# Side-chain swaps in a minibinder against a Thermoprotei PCNA protein

A tyrosine on one strand of the target lies at the heart of the site, where both a strand and a helix of the starting 77-residue minibinder meet it. The target is a proliferating cell nuclear antigen (PCNA) C-terminal domain-containing protein from Thermoprotei. All structures and binding effects described here are computed, not measured.

Target sequence: MNLEISEEELPEPQLEFNASATILSDPLKHGIKDAETVGDTVEFIAETEEEFIIKGKGEASETETRISKESGALISLEVKEPSRSSYAIEYLKNIVALTKVADAVTVKFSTRMPVMLEFSIMGEGKVVYLLAPKVE

Starting binder: LEVELSTDDGKDVTKSAAEENSYAYQYGFPFDGSDEGPVFVKITHKDKEYYLVPEPDESADDFDFKFAALLKLVLNQ

Backbone model:
Amino acid sequence: MNLEISEEELPEPQLEFNASATILSDPLKHGIKDAETVGDTVEFIAETEEEFIIKGKGEASETETRISKESGALISLEVKEPSRSSYAIEYLKNIVALTKVADAVTVKFSTRMPVMLEFSIMGEGKVVYLLAPKVE
Amino acid sequence: LEVELSTDDGKDVTKSAAEENSYAYQYGFPFDGSDEGPVFVKITHKDKEYYLVPEPDESADDFDFKFAALLKLVLNQ
């Protein structure tokens, strides 16, 4: 297996997102795993600043995970405009490893735009994962 | 310098000014169904940055393996 690792600095895109949710990592993982049980697509939804929703869509059923301050899993949520966007779950499976080293994740997205997942790693590290949307 | 990216339905798709010289943005953000995979991963640890950019037509499992390997390598430094 050839692993291509670059120590060169790559510029991060200067993206503006309409929704930014900071949540506990385990609820995000569980919401995505639930969505996987019914289909190959997860939808992130932030229409108000009260809750972040992870919806799984399948042919026969749907799953829904609501993350709110009431549940204790929503640390913060900024919503400039109501936003919803879908992503292929097969490209989100790798976030399971990150829940072992990052307790919280910031999820930044807008309707039909890429999602930026930011994980703060203990010891002053950061992982930024940018994923293109699934357009239908 | 700041670049916005947009889609046909009125959403902006932003590219940075460094896209002319950047690995991550030479692949772009097309929003048809054929480009739904990772754009890039950046890991910052101990004042160093590490990048993983997917290869064309790379499977999700292959990318996932490379990402897990990179994360393990970085965290052992």

That tyrosine is target Tyr129. The binder's second strand pairs with the target backbone between Lys126 and Ala132, while its second helix covers target Tyr91, Asn94 and Leu98. Each mutant is built on the running best, initially the starting binder.

## Ser22Ala/Glu49Ala/Tyr51Gly/Leu70Phe

This mutant is predicted to weaken binding and is set aside. Binder Tyr51 hydrogen-bonds to the backbone of target Ser6 and Leu10 and lies along Glu8 to Leu10, whereas glycine only grazes that segment. Binder position 70 also loses target Ile5. These losses may outweigh any relief from removing binder Glu49 beside the like-charged target Glu9.

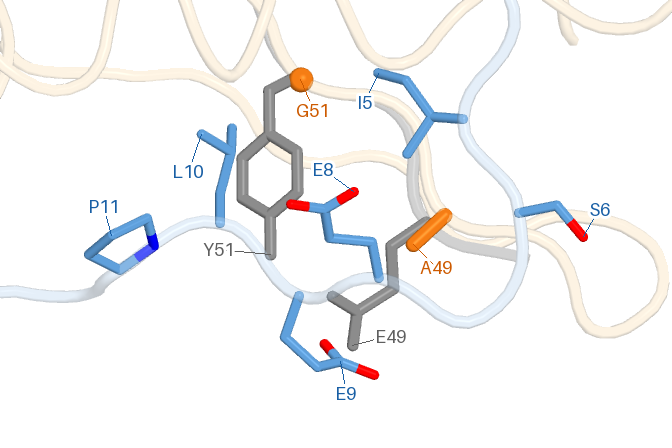
Tyr51Gly and Glu49Ala near target Ser6, Glu8, Glu9 and Leu10, with old side chains gray, new ones orange and target residues blue. These views use one predicted model apiece and draw its polar contacts as dashes; the description keeps to bonds found in a majority of the models.

## Gly28Met/Phe31Leu/Pro38Thr/Leu70Phe

The calculation favors this mutant, which becomes the running best. In the binder's first helix, Met28 reaches target Pro114 and Leu130 to Ala132, where glycine has no lasting contact. Binder Thr38 trades proline's contacts with target Tyr91 and Tyr129 for a backbone hydrogen bond to Ala132, although binder Gly37 and Val39 lose their backbone bonds. Added nonpolar burial plausibly helps, but no swap is tested alone.

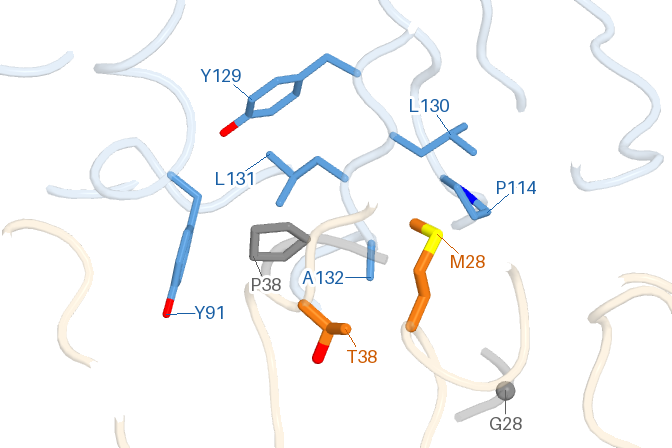
Pro38Thr and Gly28Met with target Tyr91, Pro114 and Tyr129 to Ala132.

## Leu5Val/Asn21His/Ala24Val/Phe40His

The predicted effect is strongly negative. Binder Phe40 rests against target Leu130 and pairs with its backbone; histidine does neither. Binder position 24 moves from target Pro13 to Glu9, and binder Met28 loses target Pro114 and Leu130. A polar ring may suit this leucine surface poorly, though the other swaps could contribute.

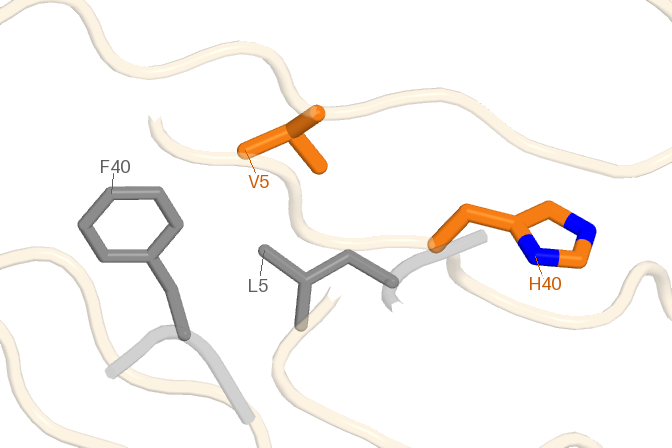
Phe40His and Leu5Val, with the old binder laid onto the new pose and no target residue near enough to draw.

## Leu5Gln/Tyr25Phe/Glu36Ala

Predicted binding is essentially unchanged, so the running best stays. Binder Phe25 keeps target Leu15 but releases Pro13, and Ala36 in the binder loop gives up a faint contact with target Lys134. Gains and losses elsewhere in the shifted pose appear to balance.

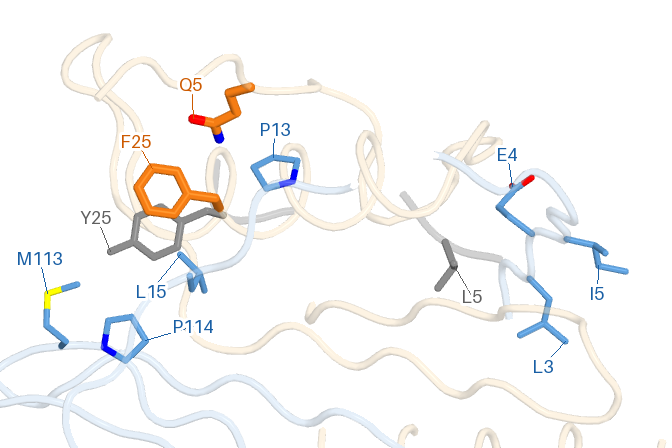
Tyr25Phe and Leu5Gln with target Ile5, Pro13, Leu15 and Met113.

## Ser6Leu/Val39Lys/Lys42Phe

This mutant is a far poorer predicted binder, and it cannot be placed reliably on the target. In the running best, binder Val39 sits against target Tyr91 and Tyr129, and binder Lys42 forms a salt bridge with target Glu12. Burying a charge by the tyrosines and removing the bridge are both plausible costs.

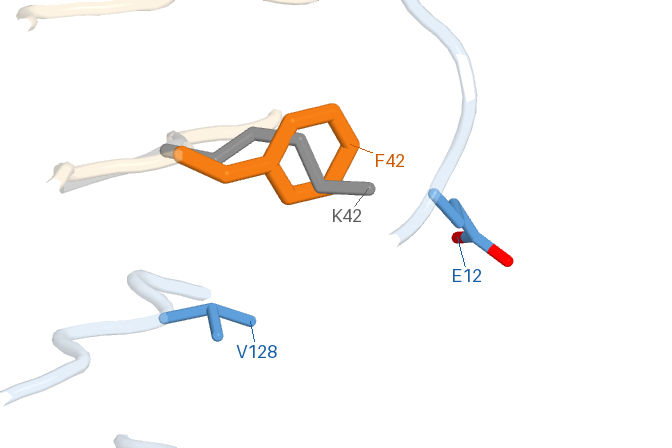
Lys42Phe with target Glu12 and Val128.

## Glu19Asp/Glu49Arg

The pair is disfavored by the calculation. On the binder's third strand, Arg49 removes a like-charge pairing with target Glu9 and hydrogen-bonds to the Glu7 backbone. However, binder Met28 leaves target Pro114 and Leu130 as the pose shifts, which may cost more than the local charge match gains.

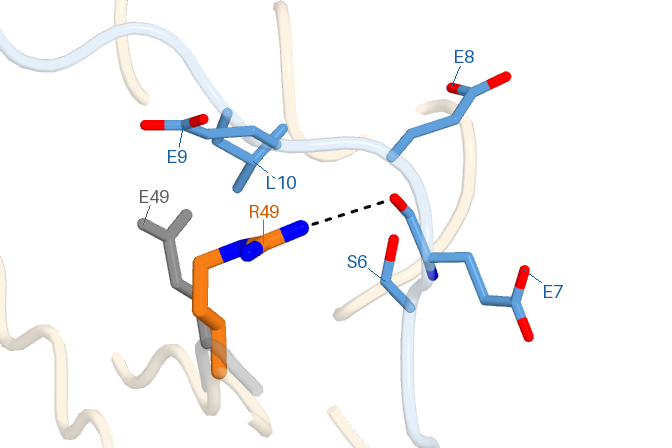
Glu49Arg beside target Ser6 to Leu10.

## Phe40Trp/Tyr50Trp

These swaps are predicted to weaken binding. Binder Trp40 retains target Leu130 and adds Pro11, Glu12 and Val128, but binder Trp50 only skims target Ile5, which tyrosine contacts fully. The binder's first helix loses contacts with target Pro11, Pro13 and Pro114, suggesting that the extra bulk displaces it.

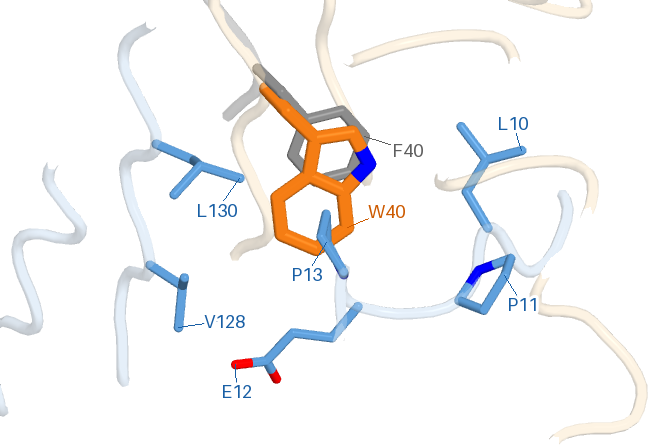
Phe40Trp with target Pro11, Glu12, Val128 and Leu130.

## Ala24Leu/Lys42Met/His45Lys

The predicted effect is negative. Binder Met42 keeps the backbone bond to target Val128 but replaces the Glu12 salt bridge with simple packing. Binder positions 24 and 45 keep their partners, so the lost charge pair is one possible cause.

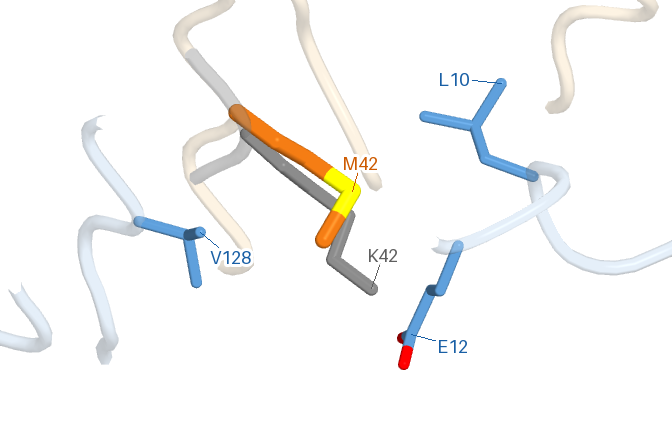
Lys42Met with target Leu10, Glu12 and Val128.

## Leu5Ile/Tyr23Glu/Leu71Phe/Leu75Tyr

The calculation strongly disfavors this mutant and finds no dependable pose. Beforehand, binder Leu71 contacts target Ala97 and Leu98, binder Leu75 meets target Ile121, and binder Tyr23 meets target Pro11. Aromatic rings may be too bulky for the patch under the second helix, but that is an inference from the old contacts alone.

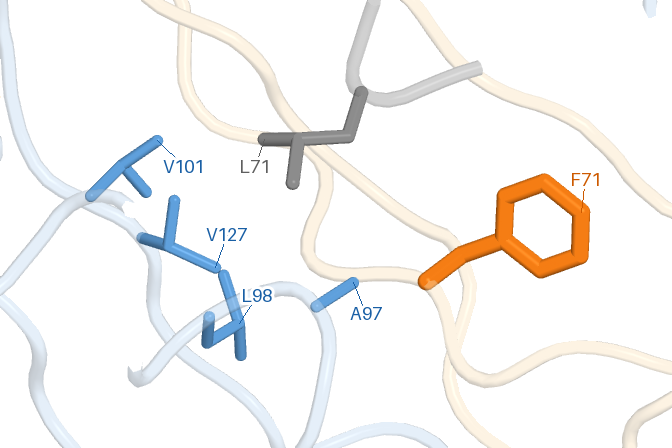
Leu71Phe laid onto the earlier pose, with target Ala97, Leu98, Val101 and Val127.

## Glu19Asp/Tyr25Phe/Val39Met

Binding is predicted to weaken sharply, and the binder's placement becomes uncertain. The first two swaps each appear in earlier mutants that still dock, so suspicion falls on Val39Met. A long side chain may not fit where valine meets target Tyr91 and Tyr129.

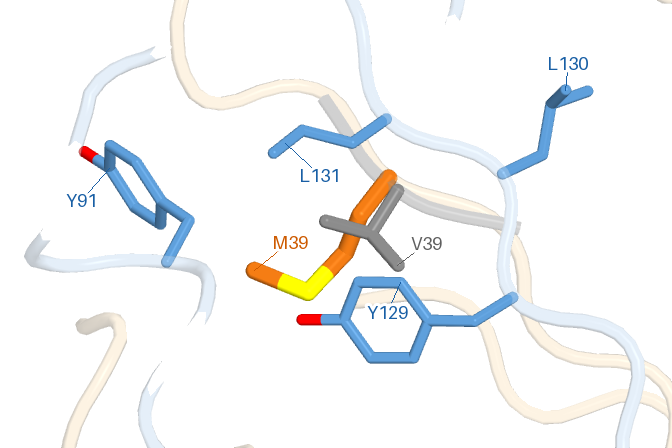
Val39Met with target Tyr91 and Tyr129 to Leu131.

## Ala24Leu/Phe67Asp

The result is a much poorer predicted binder with no trustworthy pose. Binder Phe67 covers target Asn94, Leu98 and Tyr129, and aspartate would put a charge on this largely nonpolar surface. It is the likelier cause, since an earlier mutant with Ala24Leu still docks and keeps that position against target Pro13.

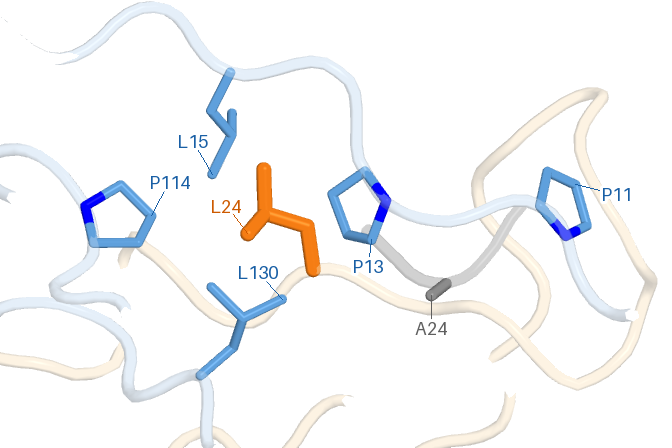
Ala24Leu laid onto the earlier pose, with target Pro11, Pro13 and Leu15.

## Phe29Gln/Asp64Asn

This pair is predicted to strengthen binding and is carried forward. Where binder Asp64 simply rests against target Asn94, asparagine also hydrogen-bonds to it and to the backbone of target Glu90. An amide can donate hydrogen bonds that a carboxylate cannot, which may explain the gain. Binder Gln29 gives up phenylalanine's contacts with target Pro114, Ala132 and Pro133, and its separate effect is unknown.

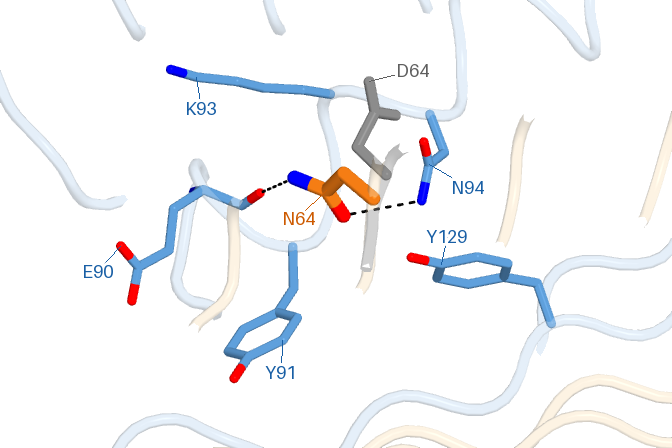
Asp64Asn with target Glu90, Tyr91 and Asn94.

## Tyr51Glu/Leu52Gln/Val53Ile

These third-strand swaps are disfavored by the calculation. Binder positions 52 and 53 lose touch with target Met1, and binder Phe67 slips off target Tyr129. The more polar strand may support the fold less well, although the contacts do not establish this.

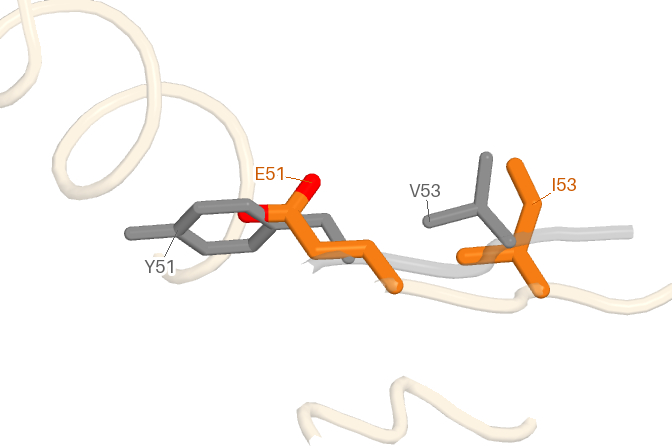
Tyr51Glu and Val53Ile, with the old binder laid onto the new pose and no target residue within drawing range.

## Tyr23Asn/Gly37Lys

The predicted effect is neutral, and neither swap is kept. Binder position 23 loses a marginal contact with target Leu3, while binder position 37 exchanges a light touch on target Tyr91 for one on Ala132. Both seem peripheral in this pose.

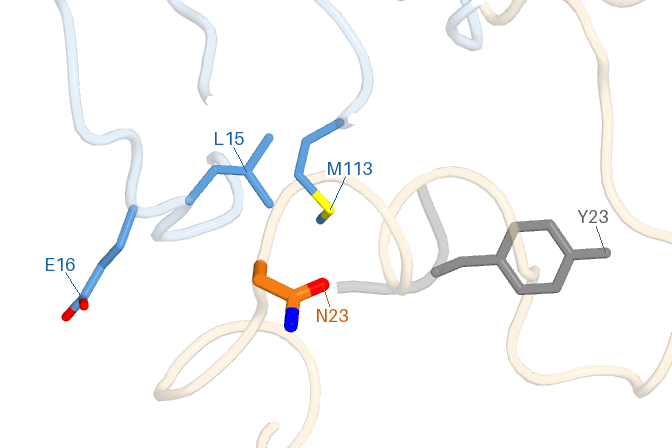
Tyr23Asn, with the old binder laid onto the new pose, near target Leu15, Glu16 and Met113.

## Asp32Arg/Ser34Gly/Pro54Thr

This mutant is a better predicted binder and becomes the running best. Binder Arg32 hydrogen-bonds to the backbone of target Gln14, whereas the shorter aspartate has no stable partner. Binder Gly34 and Thr54 make only glancing contacts. As the pose shifts, binder Leu31 gains target Leu130 and binder Glu36 gains target Lys134, so the benefit may reflect both the new bond and the reseating.

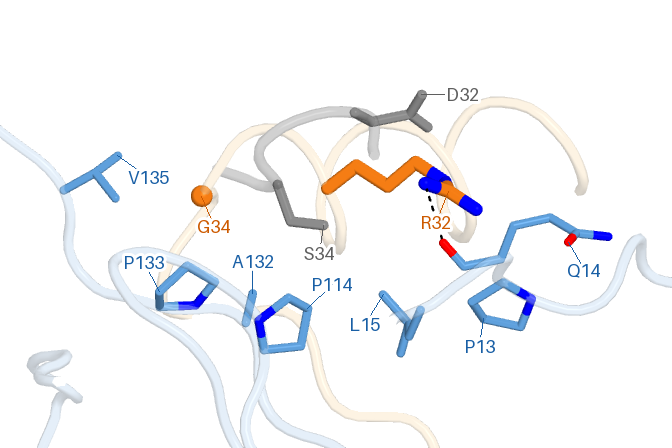
Asp32Arg and Ser34Gly with target Gln14, Ala132, Pro133 and Val135.

## Glu2His/Thr7Asn/Val39Ile

The calculation disfavors this combination. Binder Ile39 keeps target Tyr91 and Tyr129 and adds Leu131, while the other swaps make little or no contact. The contacts do not explain the loss, though crowding would fit all the replacements tried for binder Val39.

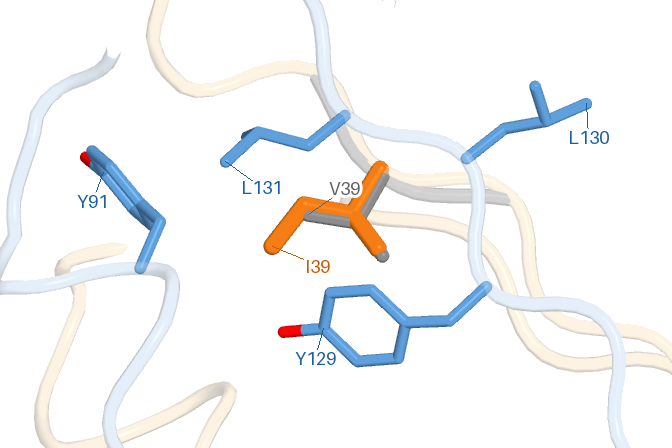
Val39Ile with target Tyr91, Tyr129 and Leu131.

## Glu2Trp/Lys42Phe/Ile43Phe/Tyr51Phe

These swaps are predicted to weaken binding greatly. Binder Phe42 adds packing against target Pro13, Val128 and Leu130, binder Phe43 adds target Lys126 to its Val127 contact, and the other new rings reach target Leu10. Binder Leu71 loses target Ala97, which hardly accounts for so large a drop. The bulky rings may strain the paired strands.

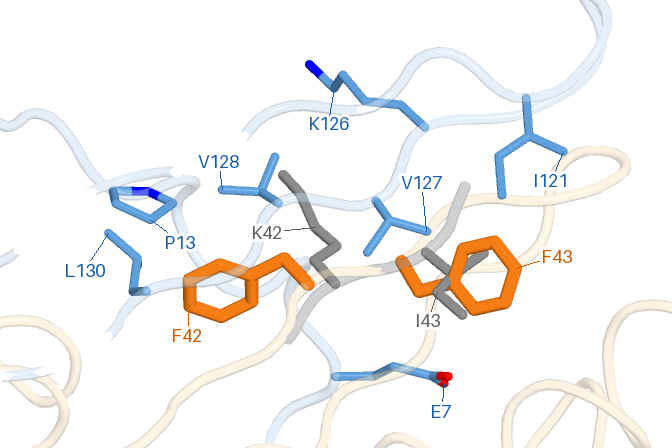
Lys42Phe and Ile43Phe with target Pro13, Lys126, Val127, Val128 and Leu130.

## The resulting design and the target's preferences

Overall best design: LEVELSTDDGKDVTKSAAEENSYAYQYMQPLRGGDEGTVFVKITHKDKEYYLVTEPDESADDFNFKFAAFLKLVLNQ

It carries Gly28Met/Phe29Gln/Phe31Leu/Asp32Arg/Ser34Gly/Pro38Thr/Pro54Thr/Asp64Asn/Leu70Phe and is a far better predicted binder than the start, with a confidently modelled interface.

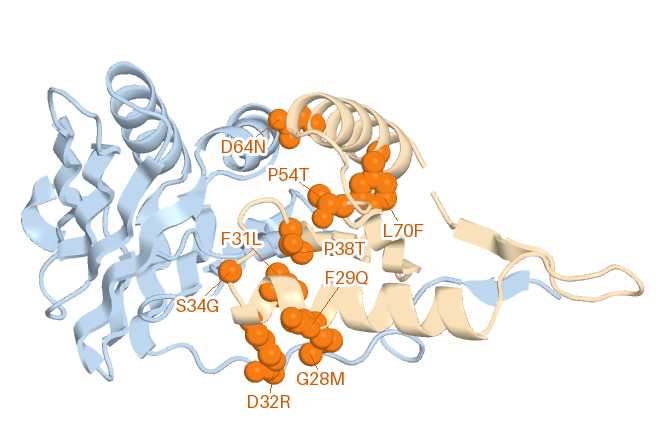
The final complex, with the target pale blue, the binder pale orange and side chains that differ from the start as orange spheres.

The predictions favor a binder strand whose Thr38, Phe40, Lys42 and Thr44 pair with the backbone of target Ala132, Leu130, Val128 and Lys126, respectively, with a compact binder Val39 against target Tyr91 and Tyr129. On the binder's second helix, they favor an amide at position 64 for target Glu90 and Asn94, an aromatic ring at 67 for target Leu98 and Tyr129, and leucines at 71 and 75 for target Ala97, Leu98, Val101 and Ile121. On the first helix, the favored design sets small Ala24 and flexible Met28 against target Pro11, nonpolar Leu31 against target Pro114 and Leu130, and long Arg32 within reach of the target Gln14 backbone.

Because the swaps come in groups, these individual preferences remain inferences. The predictions disfavor mutants that enlarge binder Val39 or Ala24, replace Phe40 or Lys42, put a charge at 67, or crowd the pairing strand or positions 71 and 75 with aromatic rings. Extra contacts alone do not ensure better predicted binding, particularly when they unseat existing ones.